The site on V-type ATP synthase subunit F poses a problem of mixed chemistry. Its strands and helices present a broad hydrophobic surface, bordered by charged side chains and exposed backbone. A binder has to cover the greasy part while leaving the polar groups with a partner or with access to water.

Target sequence: MNYFLIGDEDAVLGFAMVGVPGRVAGTAAEAESAFNEAISSGETGIIIITEDAADLIRTRIDRYIFSEHFPLIVEIPGRRGRDPERPALREMVNKAIGINLS

The starting design is a helical minibinder of 83 residues: PSREEDLEILKEYLSDFAKLLDKENAEIALKAVNESKTLEELLDKLVEAVEEMEKDVKSDMERRLIDVLAIITFAVRRIIRNS

In silico complex, binder last:
């Protein structure tokens, strides 16, 4: 199993329907536990996590990304929608192609 | 891990991910993956693939899957910068 989803009930259900296993995480303890499970399995290549769940364990995620290439951590919009402080996905994709505005 | 090892790992994961997409989008994603010989090529081709998929998104779940792919693409850029 290369993918593991951490998020709200709607996200977990939606991804389960396409075959991605996951855990619901509404508290920091739940998010930490789910993250530890994903990391320790040895089978997870990409962790998909909703932004609200990621915010519960933000320091852990930031430190992990700094030191590790894999598993990749992919933050997606959750139940409450896109964080207005975070760039829209199209804007992030456009920046990945090297568009320089300065 | 070396850039070559990272590339092969990403190609494996992305090929598996493509199977979750609908057939047309899966073909677009697999072409981008199979044609890439470097992380930089993978980044460029995945950006193009996501842009193509976004022209005609047919369901909320497909939208979510395309979003995952877009964010994986951004993560490839981070790996390139940190390698």

All structures and outcomes here are computed predictions, untested by experiment. Each variant is made from the current lead, the best design so far, and compared with it. Edits are always to the binder, and the starting design is the first lead.

Does Glu54Lys favour binding or disfavour it?

Result: It is predicted to disfavour it. Glu54, on the binder's third helix, forms a salt bridge with target Arg90. Lysine loses that pairing and only grazes target Asn94, while binder Arg77 parts from target Ala96. Reversing the charge near an arginine is the likely cost. The edit is dropped.

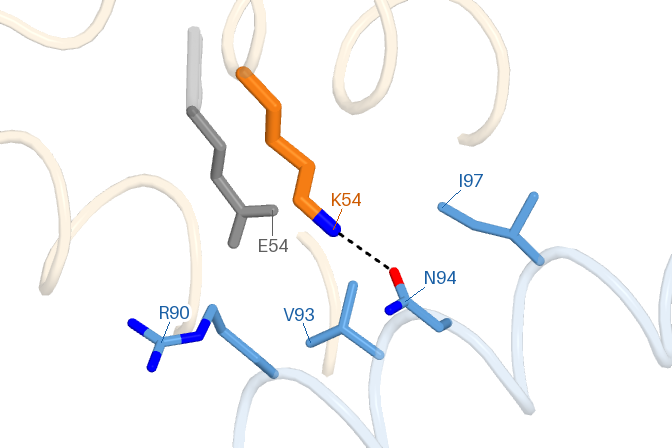
Glu54Lys with target Arg90, Val93, Asn94 and Ile97, showing the old side chain in gray, the new one in orange and target residues in blue. Each close-up shows one of several predicted models, with close polar atoms joined by dashes; only those that persist from model to model count as bonds in the text.

Do Tyr13Lys and Ser83Thr reduce the binder's affinity for the target?

Result: Yes, they reduce the predicted affinity. Tyr13, on the first helix, lies against target Asn2, Gly45, Ile46 and Phe70. Lysine finds hydrogen bonds to target Asn2 and Glu43 but abandons the hydrophobic Ile46 and Phe70. The binder's terminal residue 83 merely brushes target His69 either way. Lost hydrophobic cover is a plausible cause, though the edits are not separated. Neither is kept.

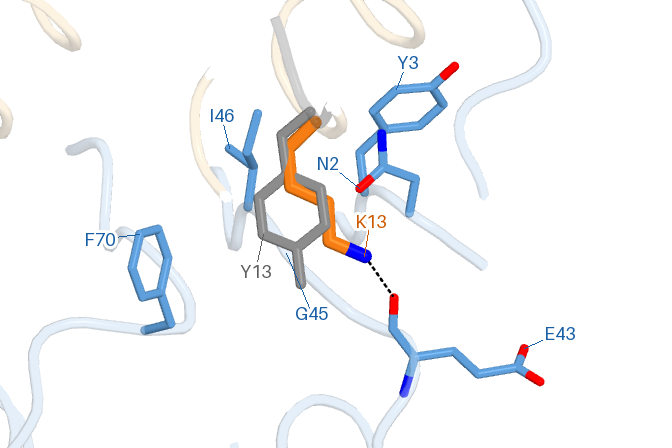
Tyr13Lys with target Asn2, Glu43, Ile46 and Phe70.

Do Met61Ser and Arg78Met reduce binding to the target?

Result: Yes, modelled binding falls sharply. On the fourth helix, Met61 covers target Gly14, Phe15 and Val18, and Arg78 rests against target Ile65. The variant cannot be placed reliably on the target, so its new contacts are unknown. Serine seems too small and polar to replace methionine on that patch, but either edit could be responsible. The lead stays.

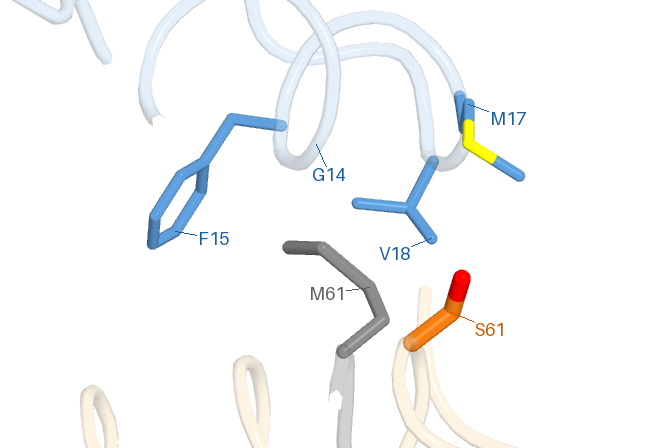
Met61Ser with target Gly14, Phe15, Met17 and Val18.

Are Tyr13Met and Phe74Leu expected to increase the binder's affinity?

Result: No; essentially no change is expected. Met13 keeps tyrosine's contacts with target Ile46 and Phe70, trading the others for Met1 and Leu72. On the fourth helix, Leu74 meets target Met92 as phenylalanine does, and adds Leu89. Both replacements are sizeable and hydrophobic, which may be why the pair is tolerated. It is not carried forward.

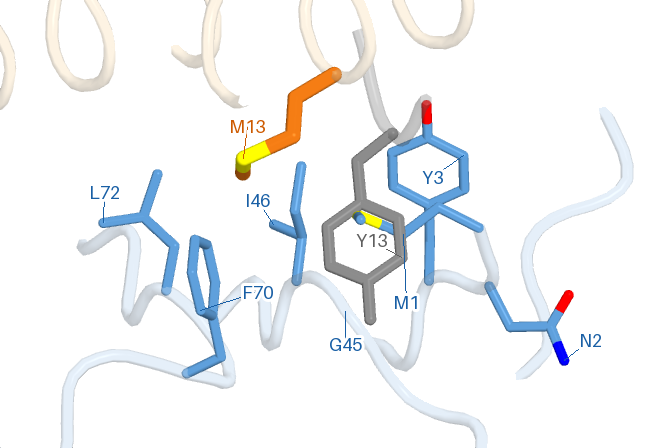
Tyr13Met with target Met1, Ile46, Phe70 and Leu72.

May I ask whether Glu54Tyr with Ala70Val is bad news for binding?

Result: Yes, the prediction is bad news. Tyr54 only skims target Arg90 and cannot form glutamate's salt bridge. On the fourth helix, Val70 sits more firmly against target Val93 than alanine does, while binder Arg64 loses target Phe15. The missing charge may outweigh the added hydrophobic contact. Both edits are discarded.

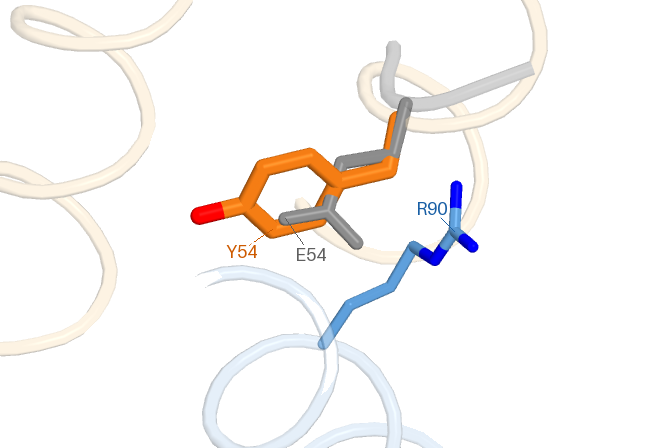
Glu54Tyr with target Arg90.

Do Leu65His and Phe74Trp leave binding intact?

Result: No, they severely impair predicted binding. In the current lead, Leu65 on the fourth helix lightly touches target Phe15 and Val18, and Phe74 meets target Met92. The variant has no dependable bound arrangement. A polar histidine beside a greasy patch could be at fault, as could tryptophan's bulk. Neither edit is kept.

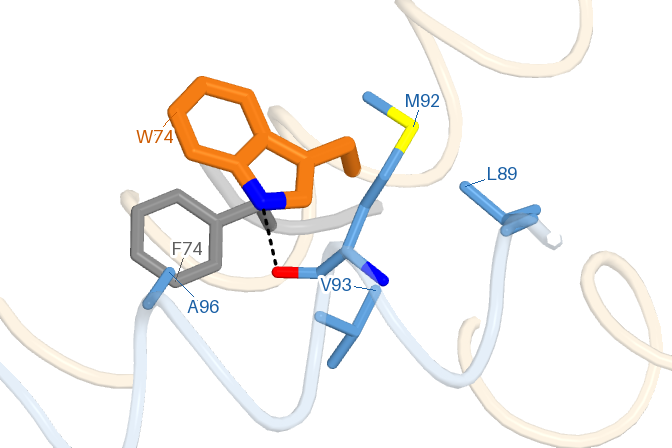
Phe74Trp with target Leu89, Met92, Val93 and Ala96.

Does Asp16Ser favour binding or disfavour it?

Result: Neither, it seems from the prediction. Asp16, on the first helix, hydrogen-bonds to target Asn2. Serine bonds to target Tyr3 instead and touches Met1. One small polar side chain apparently stands in for another at this edge of the site. The lead is unchanged.

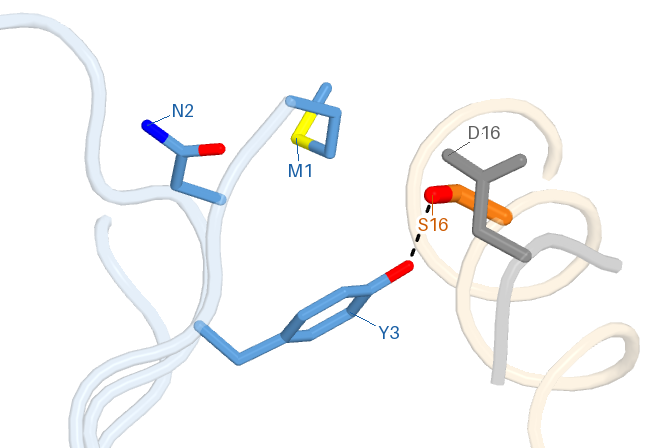
Asp16Ser with target Met1, Asn2 and Tyr3.

Do Asp6Ala and Arg77Ala reduce the binder's affinity for the target?

Result: No, they greatly raise the predicted affinity. On the first helix, Ala6 gives up aspartate's hydrogen bond to target His69 and its contact with Phe70, which binder Pro1 now reaches. On the fourth helix, Arg77 leans on target Ala96, whereas Ala77 nestles against Val93 and Ile97. A small nonpolar side chain plausibly suits this hydrophobic target helix better than a long charged one, although this variant alone cannot divide the credit. Both edits enter the current lead.

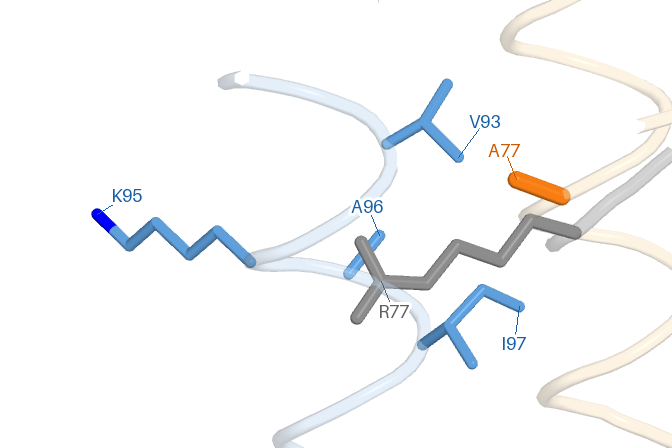
Arg77Ala with target Val93, Lys95, Ala96 and Ile97.

Does Ile79Tyr reduce binding to the target?

Result: Yes, it reduces computed binding. In the current lead, Ile79, near the end of the fourth helix, has no consistent target partner. Tyrosine reaches target His69, and binder Ile71 regains target Ile76. These added contacts do not explain the decline. Ile79 stays.

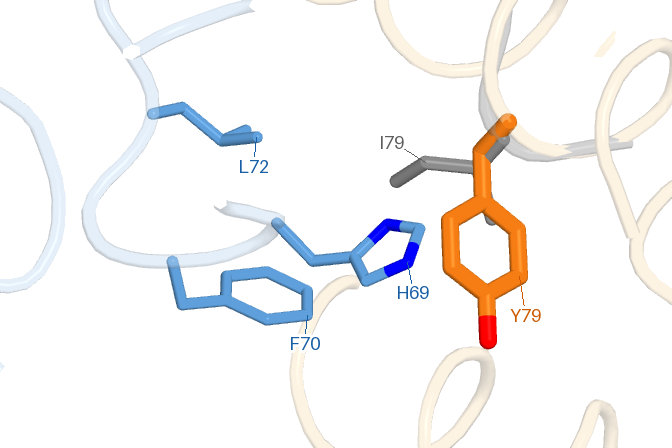
Ile79Tyr with target His69, Phe70 and Leu72.

Is Glu54His expected to increase the binder's affinity?

Result: No; a decrease is expected. Glu54 makes no lasting target contact in this lead, and histidine only grazes target Arg82, so a broken salt bridge is not the explanation. Lysine, tyrosine and histidine all remove a negative charge, which suggests that a longer-range attraction to the target's arginines matters. Glu54 stays.

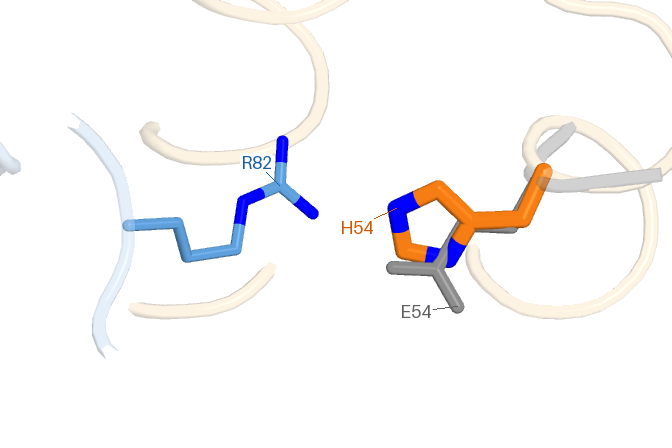
Glu54His with target Arg82.

May I ask whether Arg64Asn is bad news for binding?

Result: Yes, it is predicted to be very bad news. Arg64, on the fourth helix, forms a salt bridge with target Asp10 and lies along Ala11 and Phe15. Asparagine retains only a faint touch on Phe15, and binder Arg81 loses target Asn100. A short polar amide may sit poorly beside the aromatic ring while replacing none of arginine's interactions. The edit is dropped.

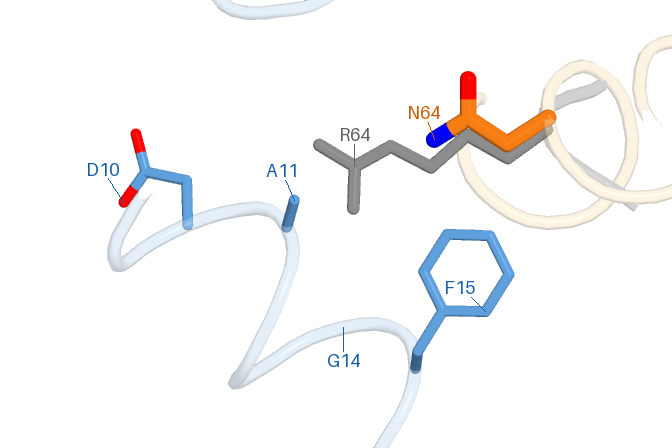
Arg64Asn with target Asp10, Ala11, Gly14 and Phe15.

Do Arg64Ala and Phe74Val leave binding intact?

Result: Yes, predicted binding is essentially untouched. Ala64 loses the salt bridge to target Asp10 but stays against Phe15, and Val74 preserves the contact with target Met92. Unless valine is compensating, the salt bridge looks dispensable, and nonpolar contact with Phe15 may be what separates alanine from asparagine. The lead remains as it is.

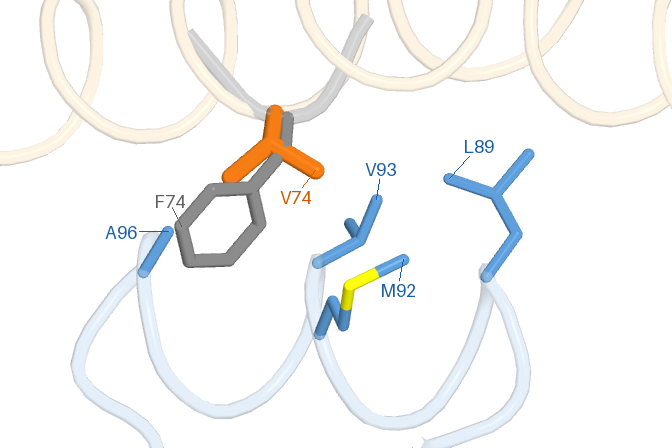
Phe74Val with target Leu89, Met92, Val93 and Ala96.

Do Tyr13Val and Val47Leu favour binding or disfavour it?

Result: They strongly disfavour it in the prediction. Val13 touches target Met1 and Ile46 but loses tyrosine's contacts with Asn2, Gly45 and Phe70. On the third helix, Leu47 meets the same target residues as valine: Leu89, Arg90 and Val93. At position 13, both valine and lysine lose target Phe70 while methionine keeps it, so reach may matter, although crowding by Leu47 cannot be excluded. Neither edit is kept.

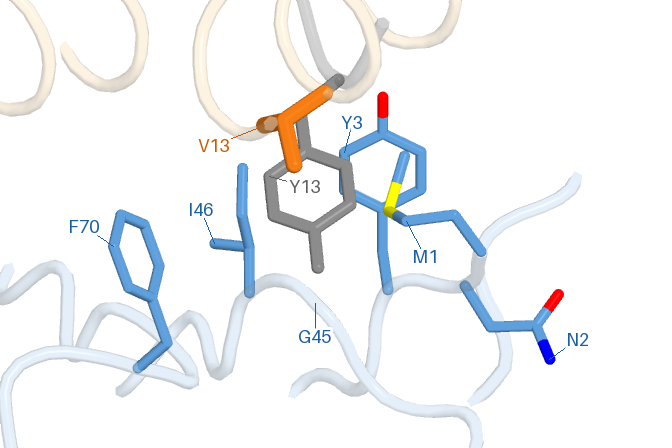
Tyr13Val with target Met1, Gly45, Ile46 and Phe70.

Do Ala6Asp and Asp60Glu reduce the binder's affinity for the target?

Result: No, they raise the modelled affinity. Unlike alanine, the restored Asp6 brushes target His69 and Phe70, while binder Pro1 leaves Phe70. Position 60, on the fourth helix, has no steady partner with either acid. These contacts hardly account for the gain, but the return of Asp6 suggests that Arg77Ala drives the earlier improvement. This variant becomes the current lead.

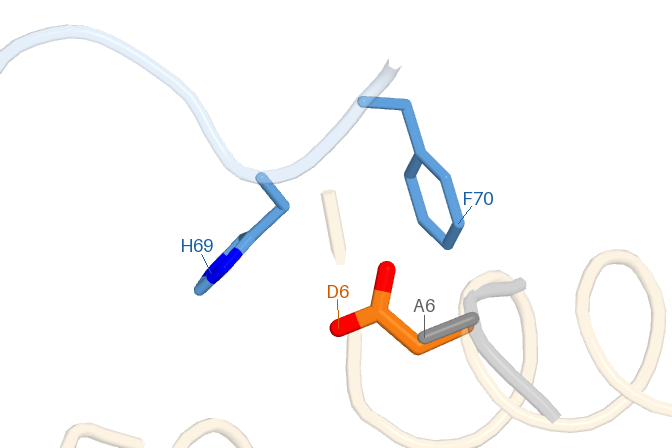
Ala6Asp with target His69 and Phe70.

Do Phe17Ala and Ile72Ser reduce binding to the target?

Result: Yes, predicted binding drops steeply. Phe17, on the first helix, rests against target Tyr3, where alanine offers only a backbone hydrogen bond. Ile72, on the fourth helix, meets target Ile46, whereas serine scarcely reaches Ile46, Leu72 or Val74. Removing two large hydrophobic side chains probably leaves the target's strands poorly covered, with each edit's share unknown. Both are discarded.

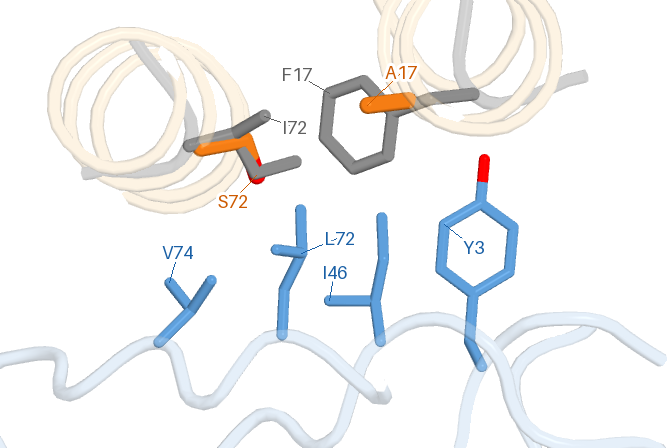
Ile72Ser and Phe17Ala with target Tyr3, Ile46, Leu72 and Val74.

Is Ile71Gly expected to increase the binder's affinity?

Result: Yes, an increase is expected. Ile71, on the fourth helix, presses against target Val74, while glycine only skims Val74 and Glu75. Contacts on the first helix shift too: binder Leu10 gains target Leu72, and binder Tyr13 and Asp16 exchange target Asn2 for Met1. Glycine usually costs helix stability, but removing bulk here may let the binder settle more comfortably across the site. The edit is kept.

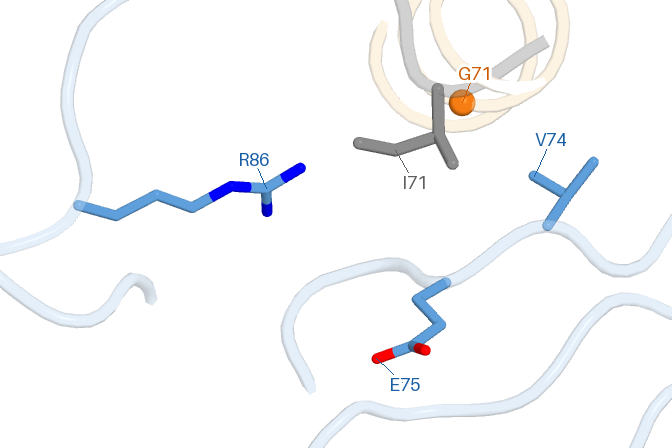
Ile71Gly with target Val74, Glu75 and Arg86.

This last variant is the best overall, with predicted binding far better than that of the starting design. It carries Asp60Glu, Ile71Gly and Arg77Ala, with position 6 back to aspartate.

Final sequence: PSREEDLEILKEYLSDFAKLLDKENAEIALKAVNESKTLEELLDKLVEAVEEMEKDVKSEMERRLIDVLAGITFAVARIIRNS

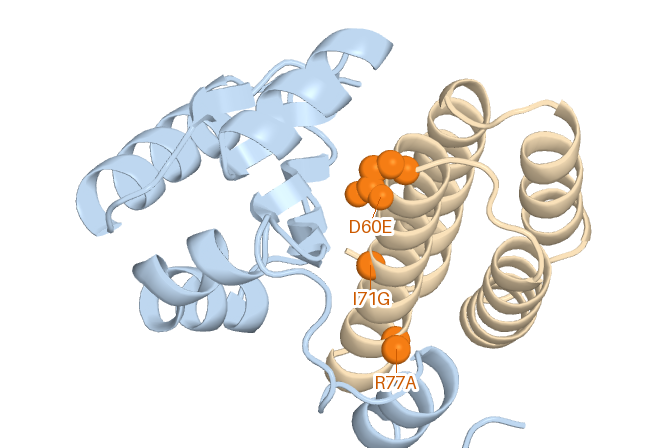
The final complex, with the target in pale blue, the binder in pale orange and the side chains that differ from the start as orange spheres.

The predictions favour a binder that covers this target's hydrophobic surface with side chains of well-matched size. Binder Tyr13, Phe17 and Ile72 cover the region around target Tyr3, Ile46, Phe70 and Leu72, while binder Met61 and Val68 flank target Phe15. Position 13 appears to need a long hydrophobic or aromatic side chain. Variants with small residues at 13, 17, 61 or 72 fare much worse, though each carries a second edit.

Elsewhere the predictions favour less bulk: glycine at binder position 71, and alanine at 77, facing target Val93. Along that same target helix, binder Val47 and Phe74 supply hydrophobic contact, and leucine or valine at 74 is tolerated in the pairs tried.

At the polar rim, the predictions favour keeping glutamate at binder position 54 and accept aspartate or serine at 16. Position 64 seems to need contact with target Phe15, which arginine or alanine provides. The things to avoid are asparagine at 64, tyrosine at 79, histidine at 65 combined with tryptophan at 74, loss of the negative charge at 54, and small polar residues in place of the large hydrophobic ones.